# Mutating a nanobody against a bacterial aldolase

The site on this aldolase from Pseudomonadota posed a mixed chemical problem. Small and greasy helical residues lay beside loops bearing glycines, a tyrosine and two neighbouring carboxylates. A binder had to cover nonpolar surface while accommodating backbone groups and charges that would otherwise be solvated by water.

Target sequence: MIENHALARIRAGGVALGLGVHHLRTAATGMLAEAAGVDWLFIDAEHGGFSEDQATQVAIAALPTRVTPIVRVCKGALDQAPRVLDNGAMGVVIPHIDTAEEARAVVEACKYPPLGHRSLGGPCAQAGYAALPAGELMAEMNKRLLTIVMIETPQAVENAEAIAAVPGIDCLMIGTSDLTAEMGIPGQIGHERVKAAYAAVIGACRKHGKITGMGGVYDEQNAPVYIGMGARLVLSGSDHALLMGALKARTGFLRSITV

Starting nanobody (VHH), 125 residues: QVQLVESGGGSVQAGGSLRLSCVASGDFGSIFTVGWFRQAPGKEREGVAALDLFEDKPYYADSVKGRFTVSLDNAKNTVYLQMNSLKPEDTALYYCAANKDEGGDWVNEKSYNYWGQGTQVTVSA

Co-folded model of the target and the binder:
């Protein structure tokens, strides 16, 4: 049975640092991330242009590493979630969840009985293709594979406690950029309304024993605030943005050399 | 190190237009955001506009939205602030600032690593 190392780090009181994967469609992605100190992958099949097969191949290749592969499925494509969970993902992210009713539908699709109605897909990579009794396999997968919902609207924030209370939801992840846009203050990630939203979501997660996640906050001013408040499943940036930043710095320097 | 030099300030009557320039030199290639700030006499410095250079995405304060436009000329390492329909309330010392960090809060002056010296804009009634 593959360990969920990101979950283990959070349960030990640490912060799990993730890499947004938009363009790295190679089996090497997990190994590269591990070498860089990353704890989990956010494999983005919503905005990253991944096919389902590409996302699951990256996920399977990461399973032997200490990096936990988590896949974000397309907005409103909940039918994709059990397929990625059958095929190597140690968690799934469902975007745009505003209500407890929507969160319950996510659990129905992503968790095995008695939590939900996910059907058995047979032997899986996360179990090392071991022959386990079905009841044992279902119970272990329900514990190890994370069901994550994104909080990215004022309505979702208002409903955060009701969402966090849903059995089978493991994590509420704040999509900070989209939240600021929905609030009418795009890009103001340190605004007092955003701090209040973090406090509300973190409070709800604490009350119900759930994990708080954070995306879209990487700066020296705000990241310490929100991590200090309780954000634990934390994106560190995306592959294309980090690469572009490093390339711009290097080419800017080399271009400045006088010939 | 990045050096920023603003220009294009001056005096104009209400309803007029000005274009500010921010010319960048040095290690500008690693900059994620260029912001424009202003400080009126006796007031705190406030964010006016910003441009995310990675996504080419502009941000504006509500007080200037629809009147001001921020843009980049990559060939010249120059960021422009086009200011139309100017009001006396726009009178201020205008600063260009640059941020090397992804995901910074564009209105927060503490997010910016490099600052220009400022250029004065005066709008008469």
């Amino acid at each position: 049975m593959i360990e969920n190392h990101a979950l283990a780090r959070i349960r030990a009181g640490g912060v799990a640092l993730g890499l947004g994967v938009h363009h790295l469609r190679t089996a090497a992605t997990g190994m590269l991330a591990e070498a860089a100190g990353v704890d989990w992958l956010f494999i983005d099949a919503e905005h990253g242009g991944f096919s389902e097969d590409q996302a699951t191949q990256v996920a399977i290749a990461a399973l032997p590493t200490r990096v936990t592969p988590i896949v974000r499925v397309c907005k409103g494509a909940l039918d994709q979630a059990p397929r990625v969970l059958d095929n190597g993902a140690m968690g799934v992210v469902i975007p745009h969840i505003d209500t407890a009713e929507e969160a319950r539908a996510v659990v129905e699709a992503c968790k095995y009985p008695p939590l939900g109605h996910r059907s058995l897909g047979g032997p899986c990579a996360q179990a090392g293709y071991a022959a386990l009794p079905a009841g044992e396999l279902m119970a272990e997968m329900n514990k190890r594979l994370l069901t994550i919902v994104m909080i990215e609207t004022p309505q979702a924030v208002e409903n955060a406690e009701a969402i966090a209370a849903v059995p089978g939801i493991d994590c509420l992840m704040i999509g900070t950029s989209d939240l600021t846009a929905e609030m009418g203050i795009p890009g103001q990630i340190g605004h007092e309304r955003v701090k209040a939203a973090y406090a509300a979501v973190i409070g709800a997660c604490r009350k119900h024993g759930k994990i708080t996640g954070m995306g879209g906050v990487y700066d020296e001013q705000n990241a310490p605030v929100y991590i200090g408040m309780g954000a634990r499943l934390v994106l560190s940036g995306s592959d294309h943005a980090l690469l572009m930043g490093a390339l711009k710095a290097r080419t800017g320097f080399l271009r400045s050399i006088t010939v | 190190q990045v050096q920023l030099v603003e220009s294009g300030g001056g005096s104009v009557q209400a309803g007029g237009s000005l274009r500010l320039s921010c010319v960048a030199s040095g290690d500008f290639g690693s900059i994620f955001t260029v912001g424009w700030f202003r400080q009126a006499p006796g007031k705190e410095r406030e964010g006016v506009a910003a441009l995310d250079l990675f996504e080419d995405k502009p941000y504006y304060a509500d007080s200037v939205k629809g009147r001001f436009t921020v843009s980049l000329d990559n060939a010249k390492n120059t960021v422009y602030l086009q200011m139309n329909s100017l009001k006396p309330e726009d009178t201020a010392l205008y600063y260009c600032a640059a941020n090397k960090d992804e995901g910074g809060d564009w209105v927060n002056e503490k997010s910016y690593n490099y600052w220009g010296q400022g250029t004065q804009v005066t709008v008469s009634a």

Every structure and outcome here is a model's prediction, not a measurement made at the bench. Numbering is sequential along each chain and follows no antibody scheme. All mutations were in the binder, and each step was made on, and compared with, the best design so far, called the parent.

## Step 1: Phe54Ile/Pro58Ala/Asn99Ser/Glu102Phe

Binder Phe54 in CDR2 lay against target His240, Ala241 and Met244, and Glu102 in CDR3 against target Tyr218. Pro58 and Asn99 had no persistent contacts. Compared with the starting design, the variant ranked higher for predicted binding and became the parent.

Phe102 kept target Tyr218, added Gly237, Ala241 and Leu242, and formed a backbone hydrogen bond with Asp219. Ile54 retained target Ala241 and Met244, while Ala58 and Ser99 made no lasting contact. Binder Gly29 and Glu55 gained hydrogen bonds to target Ala249 and His240, respectively. A ring probably suited the nonpolar patch better than a carboxylate, although the four mutations shared the credit.

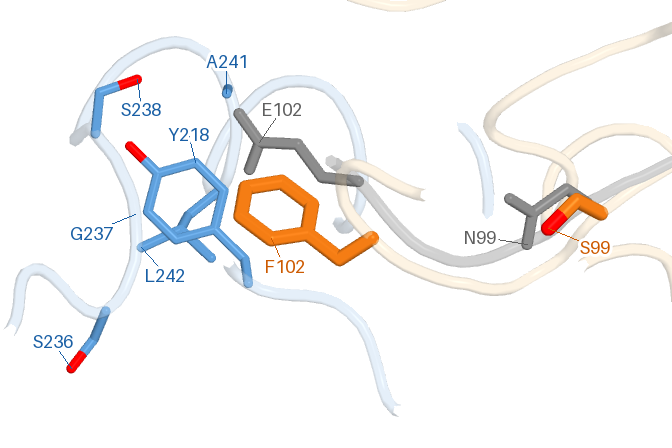
Glu102Phe and Asn99Ser with target Tyr218, Gly237, Ala241 and Leu242; old side chains are gray, new ones orange and target residues blue. Here and below, any dashes link polar atoms that lie close in one sampled model; the text goes by what most predictions agree on, which may be fewer bonds.

## Step 2: Asp105Ser/Trp106Ile

In CDR3, Asp105 touched target Gln188 and Ile189 and hydrogen-bonded to the Gly190 backbone. Trp106 covered target Gly187 and Gln188 and bonded to the Pro186 backbone. The pair sharply reduced predicted binding and was dropped.

The nanobody moved elsewhere, with Ile106 on target Arg11 and Ser105 skimming Ile10 through Gly13. Shortening both side chains probably released their hold on the original loop.

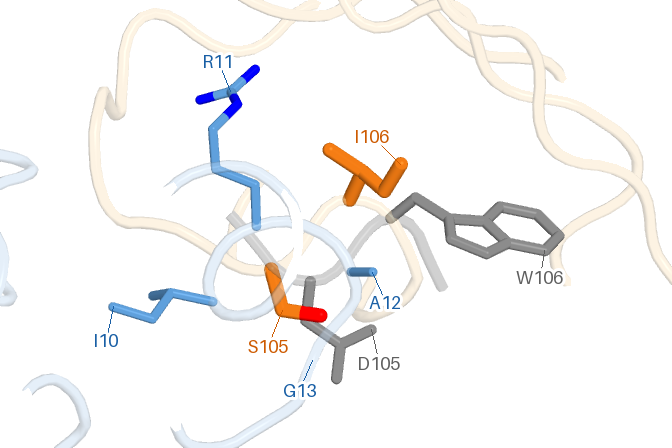
Asp105Ser/Trp106Ile near target Ile10, Arg11, Ala12 and Gly13, with the parent superimposed.

## Step 3: Ile54Leu/Asp101Tyr/Gly104Phe/Ser111His

Ile54 rested on target Ala241 and Met244. In CDR3, Asp101 lay against target Asp219 and Glu220, despite their shared charge, and hydrogen-bonded to the Glu220 backbone. Gly104 and Ser111 only brushed the target, both near Asp219. With these mutations, the binder was predicted to fall far short of the parent.

No reliable pose emerged. Three larger side chains may have crowded CDR3, but the cause could not be isolated.

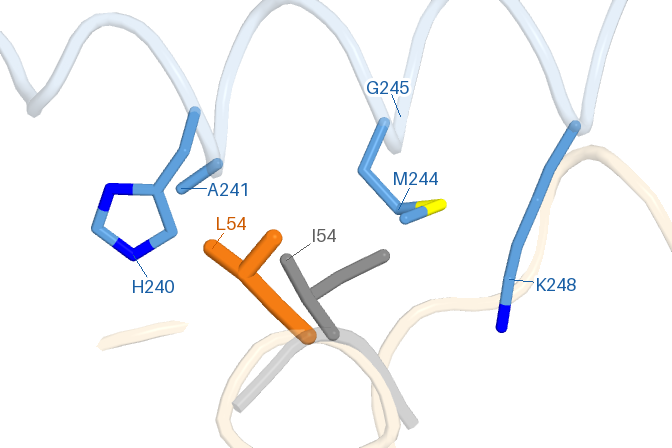
Ile54Leu overlaid on the parent's pose, near target Ala241, Met244 and Lys248.

## Step 4: Asp101Arg/Asp105Gln/Trp106Tyr/Lys110Asn

Asp101, Asp105 and Trp106 each hydrogen-bonded to target backbone, while Lys110 leaned on target Gln221. The modelled changes appeared to impair binding severely.

The model could not place the binder with confidence. Arginine looked complementary to the acidic target pair, but any benefit may have been swamped by disturbing three hydrogen-bonding residues together.

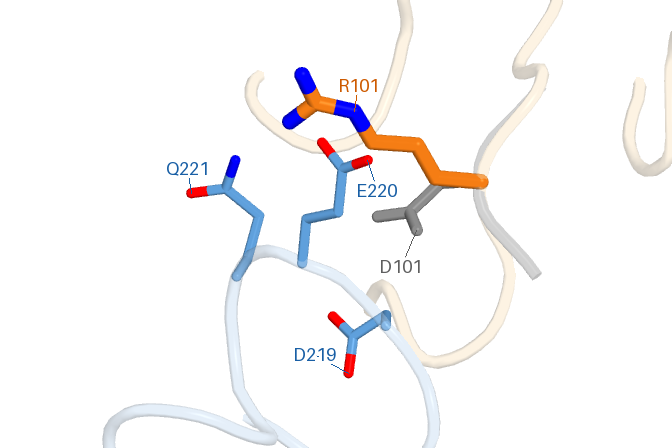
Asp101Arg overlaid on the parent's pose, beside target Asp219, Glu220 and Gln221.

## Step 5: Ser30Ile/Trp106Met

Ser30 in CDR1 grazed target Ala249, and Trp106 lay along target Pro186 through Gln188. Against the parent, this variant ranked far lower for predicted binding.

Its placement was uncertain. Methionine lacks tryptophan's flat face and NH donor, a plausible explanation, though Ile30 may also have contributed.

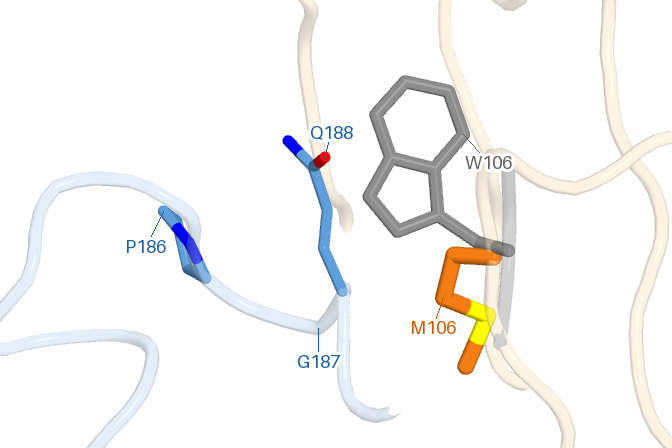
Trp106Met with target Pro186, Gly187 and Gln188.

## Step 6: Ser30Ala/Phe102Trp/Gly103Tyr/Lys110Arg

Phe102 occupied the patch between target Tyr218 and Leu242, and Lys110 met target Gln221. Ser30 and Gly103 made only glancing contacts. Together, the mutations greatly weakened computed binding.

Trp102 merely brushed target Leu242, and Tyr103 took over the contact with Tyr218. Ala30 and Arg110 touched the target lightly, and binder Gly29 lost its hydrogen bond. Two bulkier neighbours may have prevented the loop from seating.

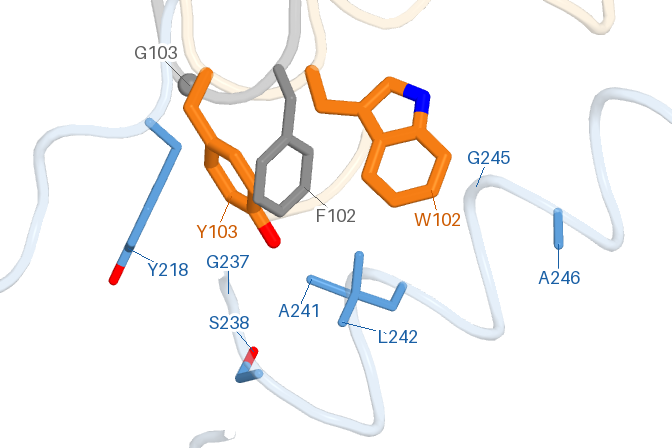
Phe102Trp/Gly103Tyr with target Tyr218, Gly237, Ala241 and Leu242.

## Step 7: Phe102Lys

Phe102 contacted target Tyr218, Gly237, Ala241 and Leu242. With lysine in its place, the binder was predicted to underperform the parent.

Lys102 only skimmed target Tyr218 and Asp219, and binder Asp101 lost its packing and hydrogen bond with target Glu220. This single mutation suggested that the ring both filled the patch and steadied its neighbour, and that a positive charge near the target's acids was no substitute.

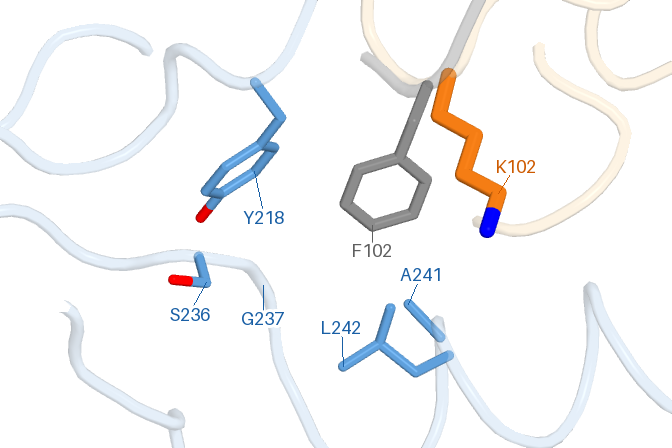
Phe102Lys with target Tyr218, Gly237, Ala241 and Leu242.

## Step 8: Phe32Met

In the parent, Phe32 of CDR1 had only marginal contact with target Gly245. Methionine was modelled there and appeared to enhance binding, so it was carried forward.

Met32 touched Gly245 just as lightly, leaving the gain unexplained by contacts. A flexible side chain may have fitted more easily beside the helix.

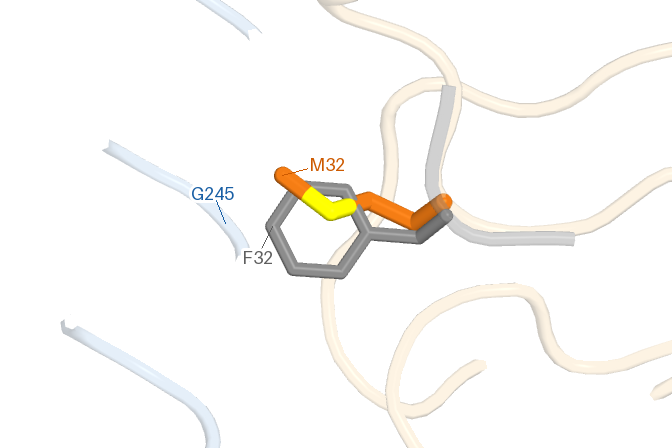
Phe32Met beside target Gly245.

## Step 9: Asp101Tyr/Trp106His

Asp101 and Trp106 hydrogen-bonded to the backbones of target Glu220 and Pro186, respectively. The double mutant ranked far below the parent for predicted binding.

No dependable complex was obtained. Histidine retains a ring NH but offers less surface, and tyrosine is much bulkier than aspartate, so either could have been responsible.

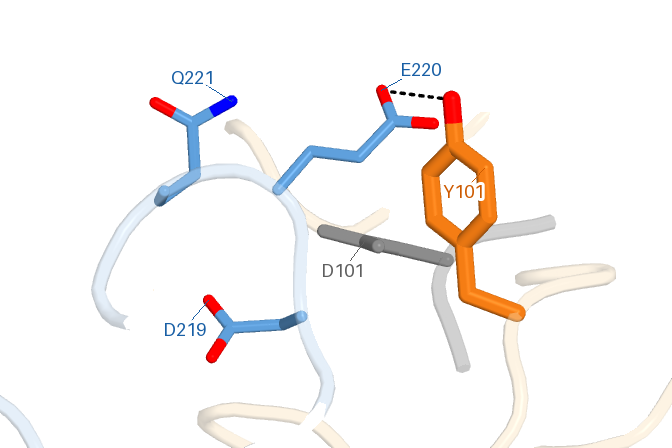
Asp101Tyr with target Asp219, Glu220 and Gln221.

## Step 10: Phe102Glu/Asp105Phe

Phe102 sat in the nonpolar patch, and Asp105 bonded to the backbone of target Gly190. These mutations cut predicted binding substantially.

The model settled on no clear pose. The pair probably mismatched both sites, returning charge to a greasy surface and putting a ring where a hydrogen-bonding group had been.

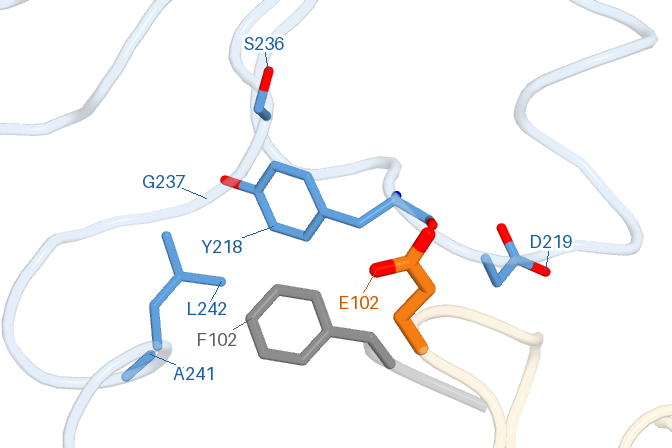
Phe102Glu overlaid on the parent's pose, near target Tyr218, Asp219, Ala241 and Leu242.

## Step 11: Asp101His/Phe102Pro/Asp105Gly/Lys110Asn

These CDR3 residues contacted target Glu220, Tyr218, Ile189 and Gln221, respectively, among others. With all four replaced, the binder was expected to trail the parent badly.

Its position was unresolved. Proline removed both the aromatic ring and a backbone NH, and glycine removed a carboxylate, probably leaving too little to anchor the loop.

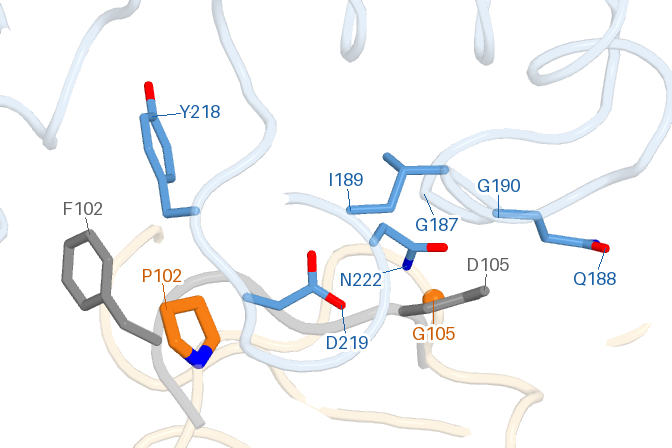
Phe102Pro/Asp105Gly overlaid on the parent's pose, near target Ile189, Gly190, Tyr218 and Asp219.

## Step 12: Glu55Leu/Phe102Tyr/Val107Asp/Lys110Met

Glu55 in CDR2 hydrogen-bonded to target His240, and Phe102 filled its patch. Val107 and Lys110 rested on target Gln188 and Gln221. In the model, the combination appeared to damage binding heavily.

No trustworthy pose resulted. Leucine could not keep the side-chain hydrogen bond, and aspartate put charge at a packing position, so tyrosine's added hydroxyl could not be judged alone.

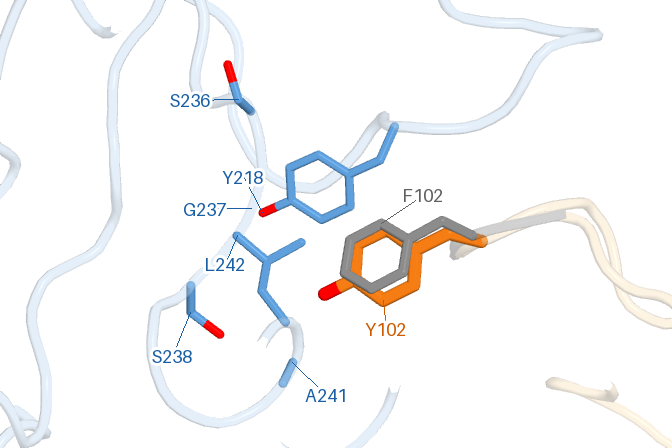
Phe102Tyr with target Tyr218, Gly237, Ala241 and Leu242.

## Step 13: Gly29Pro/Phe102Lys

Gly29 in CDR1 shared a backbone hydrogen bond with target Ala249, while Phe102 lay between target Tyr218 and Leu242. Relative to the parent, the variant ranked much lower for predicted binding.

Pro29 met target Gly252 in place of that bond. Lys102 just reached target Tyr218, and binder Asp101 again lost its hold on target Glu220. Proline, which lacks a backbone NH, may have compounded the loss seen with lysine alone.

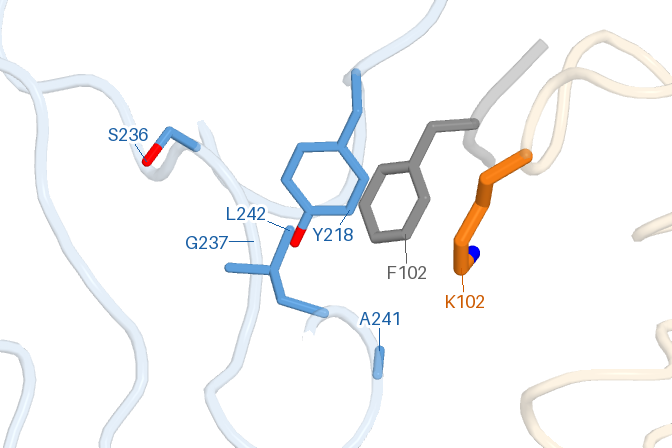
Phe102Lys with target Tyr218, Ser236, Gly237, Ala241 and Leu242.

## Step 14: Asp101Glu/Gly104Ala

Asp101 lay against target Asp219 and Glu220, and Gly104 brushed target Gly187, Ile189 and Asp219. The pair strengthened predicted binding, and the variant became the parent.

Glu101 preserved the old contacts, including the backbone hydrogen bond and the nearby like charges, while Ala104 grazed only Asp219. Binder Asp105 gained a hydrogen bond to target Asn222, though it left Gln188 and approached acidic Asp219. Phe102 lost its backbone bond to Asp219. Longer reach at 101 or a stiffer backbone at 104 may have helped, but neither was tested alone.

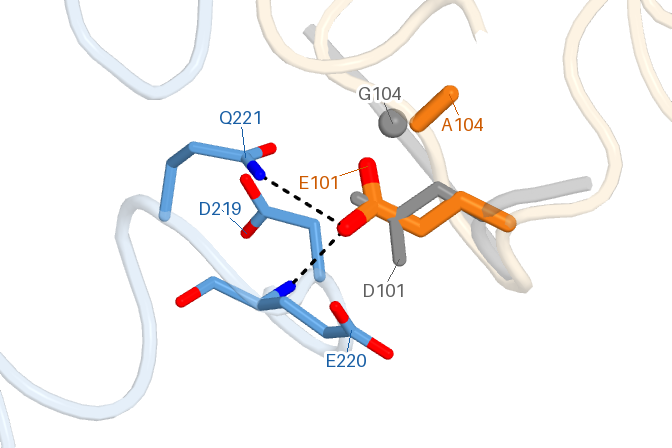
Asp101Glu/Gly104Ala with target Asp219, Glu220 and Gln221.

## Step 15: Gly29Asp/Tyr59Trp/Phe102Val/Asp105Thr

Gly29 bonded to target Ala249, and Tyr59 in CDR2 covered target Pro186 and Gly187. Phe102 held its patch, and Asp105 bonded to target Gly190 and Asn222. With these substitutions, the binder was predicted to lag far behind the parent.

It adopted a different pose, with Trp59 on target Arg11, Val102 against Leu7, Asp170 and Lys210, and Asp29 bonded to Lys143. Thr105 made only faint contacts. Altering anchors in all three CDRs probably cost it the original site.

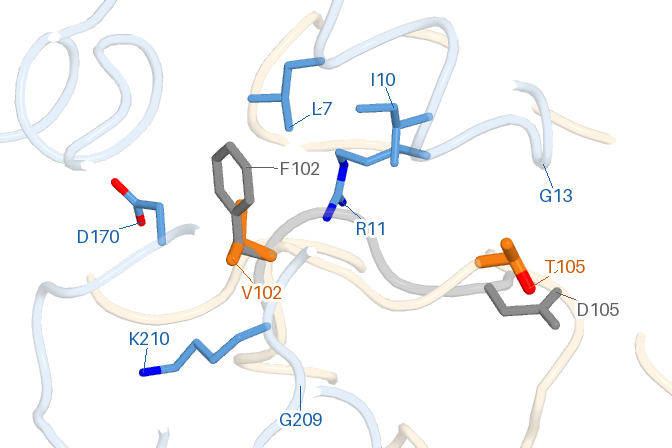
Phe102Val/Asp105Thr near target Leu7, Arg11, Asp170 and Lys210, with the parent superimposed.

## Step 16: Trp106Ser/Asn108Tyr

Trp106 spanned target Pro186 through Gln188, whereas Asn108 in CDR3 scarcely met target Gln221. The modelled pair appeared to impair binding greatly.

No convincing pose was found. Serine was probably too small to cover the loop, and Tyr108 evidently did not compensate.

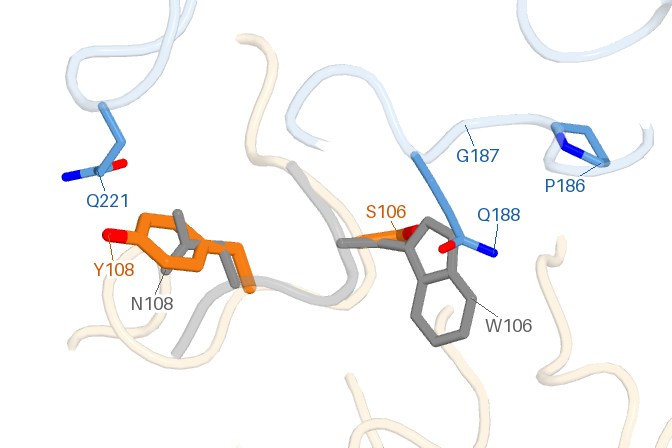
Trp106Ser/Asn108Tyr with target Pro186, Gly187, Gln188 and Gln221.

## Step 17: Ile54Trp/Glu101Pro

Ile54 contacted target Ala241, Met244 and Lys248, and Glu101 lay against target Asp219 and Glu220. The variant ranked far beneath the parent for predicted binding.

Trp54 shifted to target Ala241, Leu242 and Gly245, and Pro101 made no lasting contact. Binder Phe102 regained its backbone bond to target Asp219 but left Tyr218 and Gly237, and Gly29 lost its bond. Tryptophan may have intruded on Phe102's patch while proline disengaged the adjoining loop.

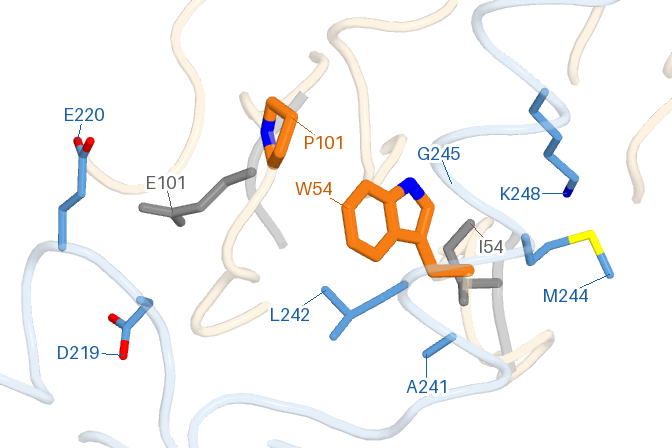
Ile54Trp/Glu101Pro with target Asp219, Glu220, Ala241, Leu242 and Gly245.

## The final design

The best design came from step 14 and combined Phe32Met/Phe54Ile/Pro58Ala/Asn99Ser/Asp101Glu/Phe102 in place of Glu102/Gly104Ala. Its predicted binding ranked far above that of the start, and its interface was modelled with confidence.

Final sequence: QVQLVESGGGSVQAGGSLRLSCVASGDFGSIMTVGWFRQAPGKEREGVAALDLIEDKAYYADSVKGRFTVSLDNAKNTVYLQMNSLKPEDTALYYCAASKEFGADWVNEKSYNYWGQGTQVTVSA

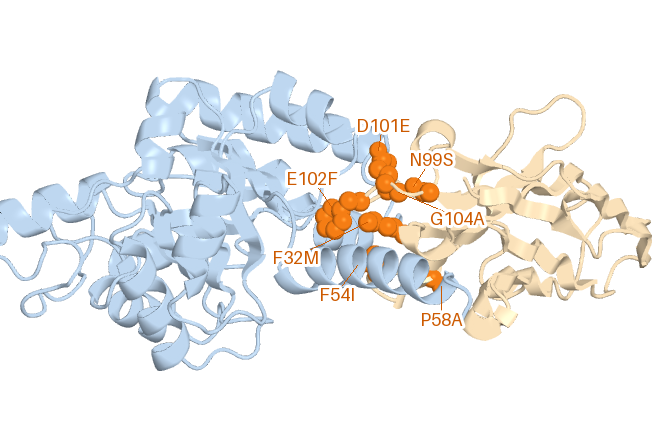
The final complex, with the target pale blue, the binder pale orange and side chains differing from the start as orange spheres.

## What this target wanted

The predictions favored an interface carried by CDR3. Phenylalanine at binder position 102 suited target Tyr218, Gly237, Ala241 and Leu242, and lysine alone there lowered predicted binding. Asp105 and Trp106 supplied hydrogen bonds and a broad ring for the target loop from Pro186 to Gly190. Every variant replacing either fared far worse, though always with other mutations present. Position 101 was acidic in every retained design despite target Asp219 and Glu220, so its packing and backbone bond may have mattered more than net charge.

Around this core, the predictions favored methionine at binder position 32 and, within combinations, isoleucine at 54 and alanine at 104. Binder Gly29, Tyr59, Val107 and Lys110 kept supporting contacts. The changes to avoid were charge at 102, proline at contact positions, added bulk at 101 through 104, and replacement of several anchoring residues at once.